The target is methylated-DNA--protein-cysteine methyltransferase from Halodesulfurarchaeum formicicum.

Target sequence: MPGAGIYARKVASLDRFVQIGVANRRVISLSVPETPDPSAKADHEILDWIEGYLDGEYTDVTEIDVGLTVPTDQRAVLERVREIPYGEQFPLDRLVAHTPGLDPAEEADLETARTALAENPVPILIPDHRVTDSDGNAPPAIRRTLRRIEGLD

Starting nanobody, numbered sequentially along the chain: QVQLQESGGGLVQAGGSLRLSCAASERKFSLLPVGWFRQAPGREREFLAQISAFNDRTYYAESVKDRTTISRDNAKNTVYLEMNNLNADDTGIYFCAATRRSRATRPEEYLYWGQGTQVTVSS

This is the structural model for those sequences.
């Protein structure tokens, strides 16, 4: 399908590459490696968008579709994370309380949410940095930068 | 900075249709949601429709949703508004505008504006 493949671009503000996997006009993976996949292509309009987001020009991650192949309960958590507005944050128990099918009084459901965030296949576009009490799935320096951009720390 | 240019306005018979274009030369335009507004004489700008940049989502004002279509062609860096079954209340200046926010329906949420194109509906 058009646009399928791996794309990466060095982003000066992060001193890292942003690498995305794309299928069917959806982002299915995102990482911030020091060295990109050797087969990665440089140009993609979604990378242009991500650079604009990092510069404060774009704020709404829902403009970019993501594709998730994670377990159903983890998907529910990650879909709820995408609804947290730019510049806002939720503690983990509040995230679970707003996730259909999960109960923050159940420790197993809190653990499901922690696992979903830790194994988030698409950081930035699924903005786990907006959830407190969790480290998410990006290097700590990157998480701090994302939170600073949004005025969260 | 994105410079927007509307075209396709003019005189239209009641019951007819319009097809407006909103074009820009800057590639950044393809990364932004785009909306259409109209302004009747003496009235505030009224939201008509918005199209997302990437995910084909469209949003329409309830008053026009049954006869209005917004579309985009990123190869031509252009957004279109089609409206059918026009009547005198559709007379006004039609504006396209670009924003950073999905589902933006208020003019103050829009960053870049075209100059507008006049549509006049005659009986």
């Amino acid at each position: 399908m058009p646009g399928a493949g791996i794309y990466a671009r060095k982003v000066a503000s992060l001193d890292r590459f942003v690498q995305i996997g794309v299928a069917n006009r959806r982002v299915i993976s995102l990482s911030v490696p020091e060295t990109p996949d050797p087969s990665a292509k440089a140009d993609h309009e979604i990378l242009d968008w991500i650079e604009g987001y990092l510069d404060g020009e774009y704020t709404d991650v829902t403009e970019i579709d993501v594709g998730l192949t994670v377990p159903t309960d983890q998907r529910a958590v990650l879909e709820r994370v995408r609804e947290i507005p730019y510049g806002e944050q939720f503690p983990l128990d509040r995230l679970v309380a707003h996730t259909p099918g999960l109960d923050p009084a159940e420790e197993a459901d809190l653990e499901t949410a922690r696992t979903a965030l830790a194994e988030n296949p698409v950081p930035i576009l699924i903005p786990d940095h907006r959830v407190t009490d969790s480290d998410g799935n990006a290097p700590p320096a990157i998480r701090r930068t994302l939170r600073r951009i949004e005025g969260l720390d | 900075q994105v410079q927007l240019q509307e075209s396709g306005g003019g005189l239209v018979q009641a019951g007819g249709s319009l097809r407006l274009s909103c074009a820009a030369s800057e590639r950044k335009f393809s990364l932004l949601p785009v909306g259409w507004f109209r302004q009747a004489p003496g009235r505030e700008r009224e939201f008509l429709a918005q199209i997302s940049a990437f995910n084909d989502r469209t949003y329409y004002a309830e008053s026009v949703k049954d006869r209005t279509t917004i579309s985009r062609d990123n190869a031509k860096n252009t957004v279109y508004l089609e409206m059918n079954n026009l009547n005198a209340d559709d007379t006004g200046i039609y504006f396209c505008a670009a924003t950073r926010r999905s589902r933006a329906t208020r003019p103050e949420e829009y960053l870049y504006w075209g100059q507008g194109t006049q549509v006049t509906v005659s009986s």

The structures and effects described here are a model's predictions, plausible but not verified by measurement.

Q: What happens when the binder takes K28L in CDR1 and F54N in CDR2?

A: The predicted effect is negative, so the starting design stays. Leucine cannot make K28's salt bridge to target E57, and asparagine lacks the ring that F54 rests against target E45, W49, E63 and I64. The model cannot place this mutant reliably, and either loss could be responsible.

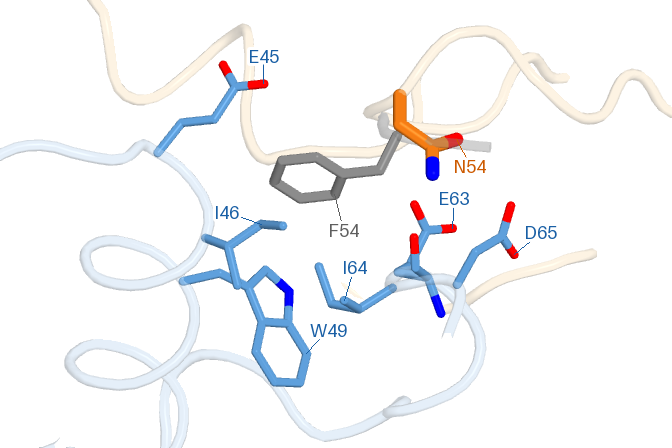
F54N overlaid on the earlier pose, with the old side chain gray, the new one orange and target residues, including E45, W49 and I64, blue. In every panel, a dashed line is a polar contact in that particular model; the discussion ignores those that don't recur across predictions.

Q: What does A53M do in CDR2?

A: It is predicted to be harmless but no real help, and alanine stays. Both residues hydrogen-bond to target E63 through their backbone, which may be why a longer side chain makes little difference.

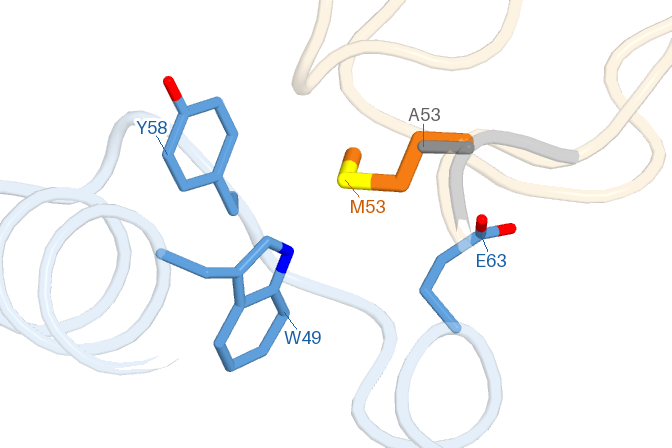
A53M beside target W49, Y58 and E63.

Q: How does L31N in CDR1 fare?

A: This substitution is predicted to be harmful and is dropped. The leucine lies against target D48 and Y58, whereas the mutant's position on the target is uncertain. A small polar amide is probably a poorer partner for the tyrosine ring.

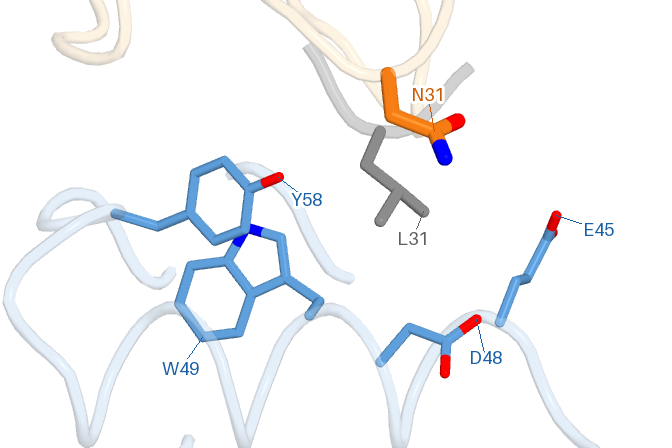
L31N near target E45, D48, W49 and Y58.

Q: And S52P in CDR2?

A: The predicted effect is positive, making this the best design so far. Serine and proline both only graze target E63, so direct contact does not explain it. Nearby, binder F54 trades target E63 for I46, and binder N55 gains a hydrogen bond to the E63 backbone. Binder P33 eases off target E63, and binder S102 loses a backbone hydrogen bond to target D60. Proline may be shifting how the loops sit.

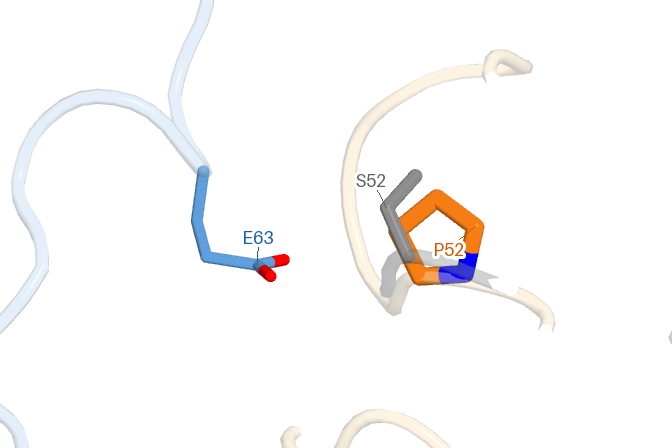
S52P next to target E63.

Q: What comes of N55Y, further along CDR2?

A: It is predicted to be helpful and is carried forward. Asparagine hydrogen-bonds to the backbone of target E63. Tyrosine instead nestles among target loop residues M1, R25, I64 and D65, and hydrogen-bonds to the backbones of R25 and D65. A broad ring with a polar tip seems to suit this patch, outweighing contacts lost elsewhere with target E45, I46 and T62.

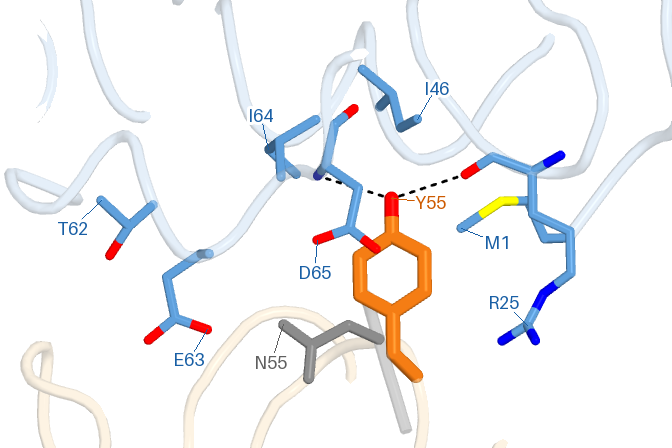
N55Y among target M1, R25, I64 and D65.

Q: What about a tyrosine in CDR1, K28Y?

A: The predicted effect is strongly negative, and lysine stays. In the best design so far, K28 only brushes target E57 and Y58, so its contacts hardly explain why the mutant has no dependable placement. Its positive charge may matter near such an acidic surface.

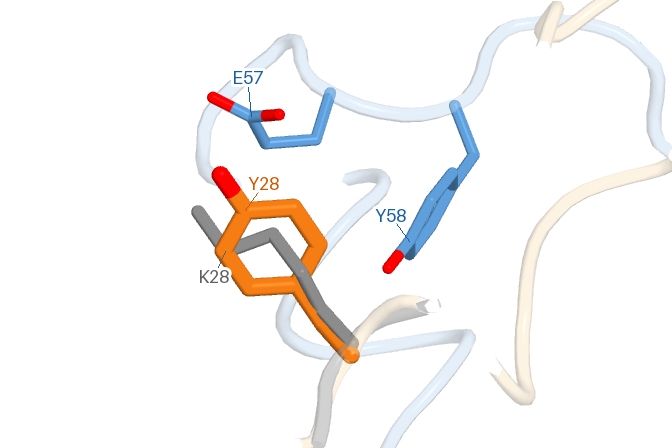
K28Y overlaid on the earlier pose, near target E57 and Y58.

Q: How does CDR2 respond to F54Y?

A: This mutant is rejected, as the change is predicted to be very harmful. The phenylalanine sits among target M1, E45, W49, E63 and I64. Tyrosine adds only a hydroxyl, yet the model no longer settles on an arrangement. The site may lack room, or a hydrogen-bond partner, for that group.

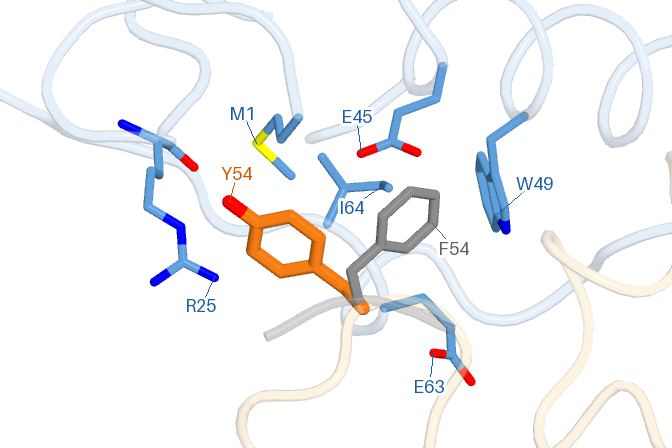
F54Y overlaid on the earlier pose, among target M1, E45, W49 and I64.

Q: What if P33I in CDR1 is paired with R100P in CDR3?

A: Together they are predicted to be helpful, and both are kept. Binder position 33 skims target E63 before and after. At position 100, arginine touches target E57 and hydrogen-bonds to its backbone, while proline leans on target Y58, a common pairing of rings. Binder L32 loses its contact with Y58, and binder S102 moves its hydrogen bonding from target E63 to D60 while lying against both. Neither substitution can be credited alone.

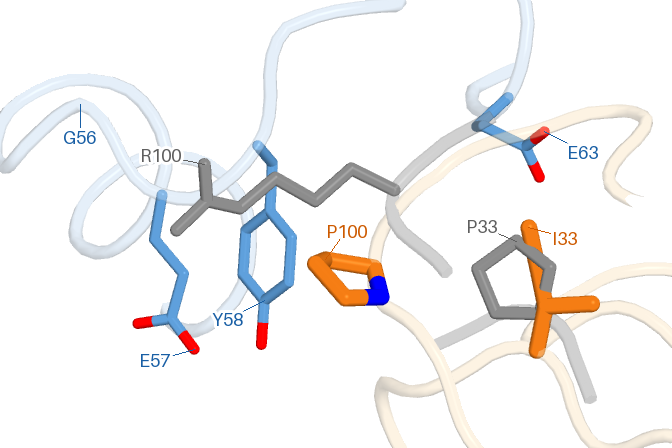
R100P and P33I with target E57, Y58 and E63.

Q: What does R57P do in CDR2?

A: It is predicted to be very harmful, so arginine remains. R57 forms a salt bridge with target D65, although it also lies near the like-charged target R26. Proline removes the charge and constrains the backbone, and either could explain why the mutant cannot be placed with confidence.

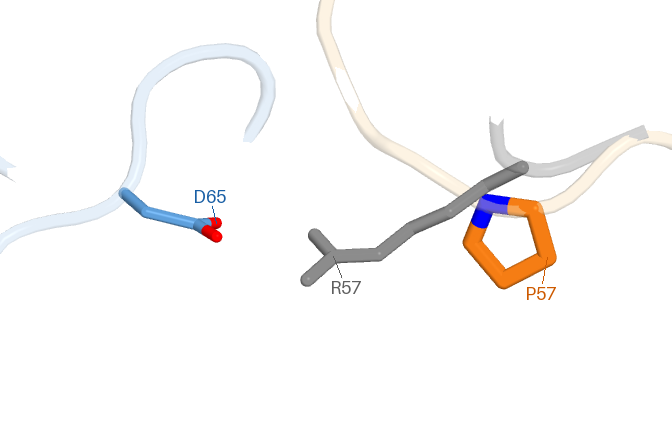
R57P overlaid on the earlier pose, beside target D65.

Q: How does F54L in CDR2 turn out?

A: The predicted effect is strongly negative, and phenylalanine is retained. Leucine still reaches target E45 and W49, and its backbone gains a hydrogen bond to target R25, but it loses target M1 and I64. Hydrophobicity alone appears insufficient: the full ring may be needed to span the helix and the neighboring loops.

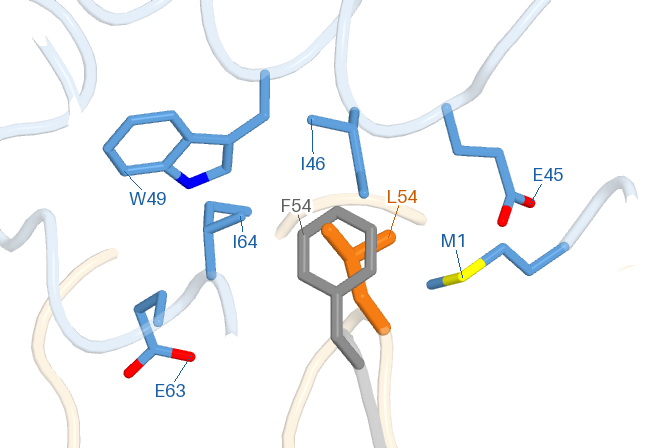
F54L among target M1, E45, W49 and I64.

Q: What happens when P52S returns the original serine to CDR2?

A: The reversal is predicted to be helpful and becomes the best design so far. Either residue scarcely meets target E63, and the contact gained is elsewhere, between binder L31 and target E45. That explains little, but the preference here seems to depend on the surrounding sequence, which has changed since proline came in.

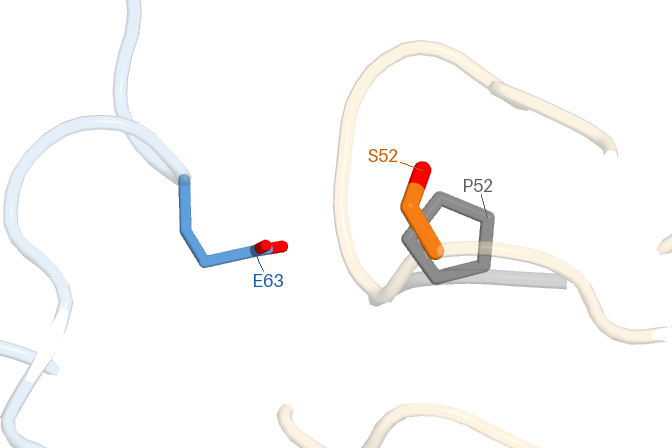
P52S next to target E63.

Q: What about S30N in CDR1 with R57E in CDR2?

A: The pair is predicted to be very harmful and is discarded. Binder S30 lightly touches target E45, while binder R57 has its salt bridge to target D65 and a hydrogen bond to the target T62 backbone. Neither replacement keeps a consistent contact. Putting a negative charge near D65 is the likelier cause, though this mutant does not isolate it.

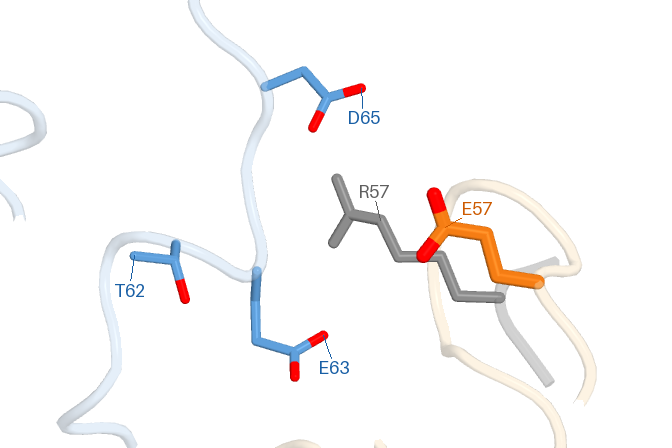
R57E near target T62, E63 and D65.

Q: How do L31I in CDR1 and Y55D in CDR2 fare together?

A: Their predicted effect is strongly negative, so the best design so far is unchanged. Binder L31 lies against target E45, D48 and Y58, and binder Y55 covers the patch around target I64 and D65. The mutant's own contacts are too uncertain to read. Aspartate removes the ring and brings an acid toward D65, making it the more suspect change.

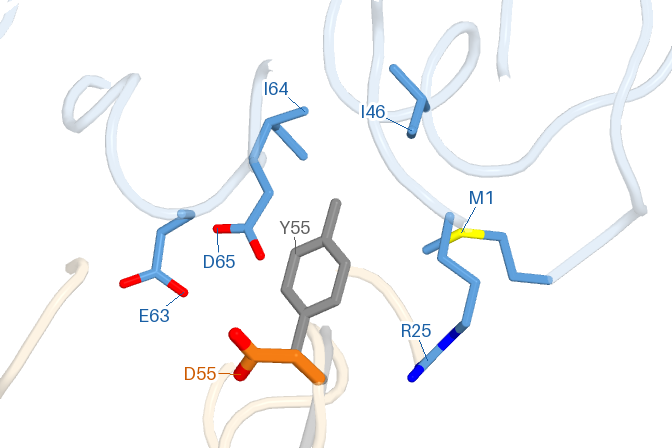
Y55D overlaid on the earlier pose, among target M1, R25, I64 and D65.

Q: And if L31I comes with R103G in CDR3?

A: This combination is predicted to be helpful, and both substitutions are adopted. Isoleucine keeps leucine's contacts with target E45, D48 and Y58, and its backbone adds a hydrogen bond to Y58. Glycine gives up arginine's salt bridge to target D60 and makes no lasting contact. Elsewhere, binder S30 gains a hydrogen bond to target E45 and binder F54 reaches target I46, though binder R27 nears the like-charged target R9.

A better overall fit may outweigh the lost bridge, but the credit cannot be divided. Since isoleucine is tolerated here, Y55D probably accounts for the previous mutant's result.

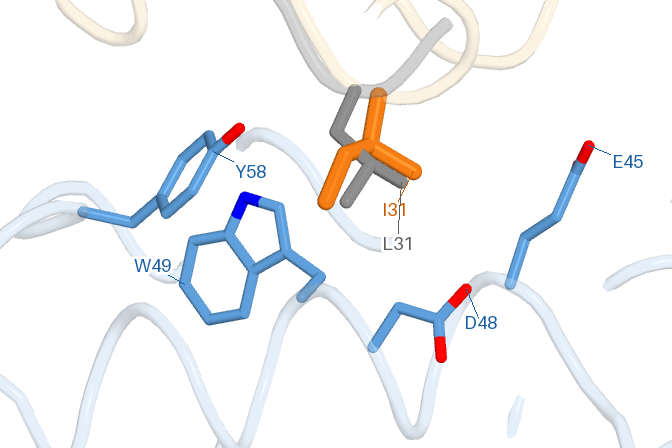
L31I beside target E45, D48, W49 and Y58.

Q: What follows from K28Y in CDR1 plus Y55T in CDR2?

A: The predicted effect is strongly negative, and neither is kept. Tyrosine cannot replace the salt bridge that binder K28 now makes with target E57, and threonine is probably too short to span target M1, R25, I64 and D65. The model finds no trustworthy arrangement. K28Y alone is already predicted to be very harmful in an earlier design, so threonine's share is unclear.

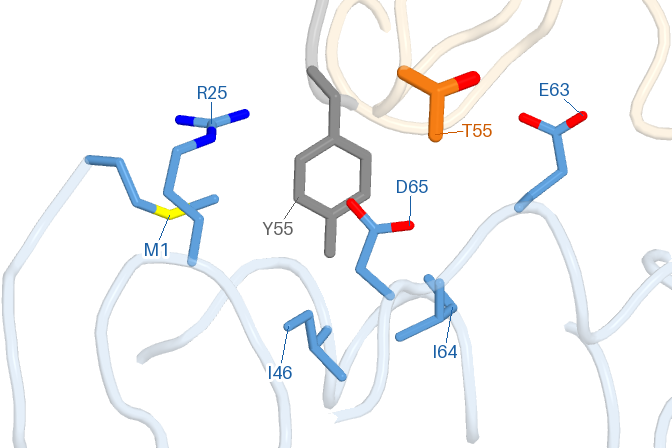
Y55T among target M1, R25, I64 and D65.

The best design overall carries L31I, P33I, N55Y, R100P and R103G. Their combined predicted effect is strongly positive relative to the start, and the interface is modelled with confidence.

Final sequence: QVQLQESGGGLVQAGGSLRLSCAASERKFSILIVGWFRQAPGREREFLAQISAFYDRTYYAESVKDRTTISRDNAKNTVYLEMNNLNADDTGIYFCAATPRSGATRPEEYLYWGQGTQVTVSS

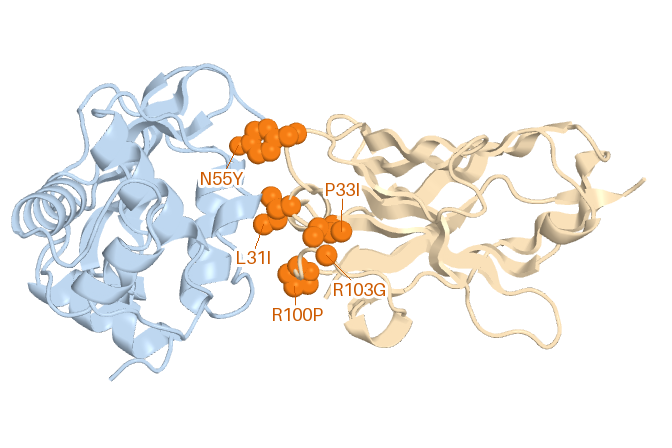
The final complex, with the target pale blue, the binder pale orange and side chains that differ from the start as orange spheres.

Against this target, the predictions favor two aromatic residues in the binder's CDR2. Position 54 prefers phenylalanine, spanning target M1, E45, I46, W49 and I64. Position 55 prefers tyrosine, which combines a broad surface with hydrogen bonds to the backbones of target R25 and D65. Around target Y58, the favored design uses nonpolar side chains, isoleucine at binder position 31 and proline at 100, though each arrives with a second substitution.

The target's acidic residues are met by positive and small polar side chains. Binder K28 pairs with target E57, binder R57 with target D65, and the untested binder R27 with target D43 and D48. Binder S30 and S102 hydrogen-bond to target E45 and D60, respectively.

The predictions argue against shrinking binder F54 or giving it a hydroxyl, putting a polar amide at position 31, and removing the positive residues at 28 or 57. Small or acidic replacements for binder Y55 also look unfavorable, although that evidence comes only from double mutants.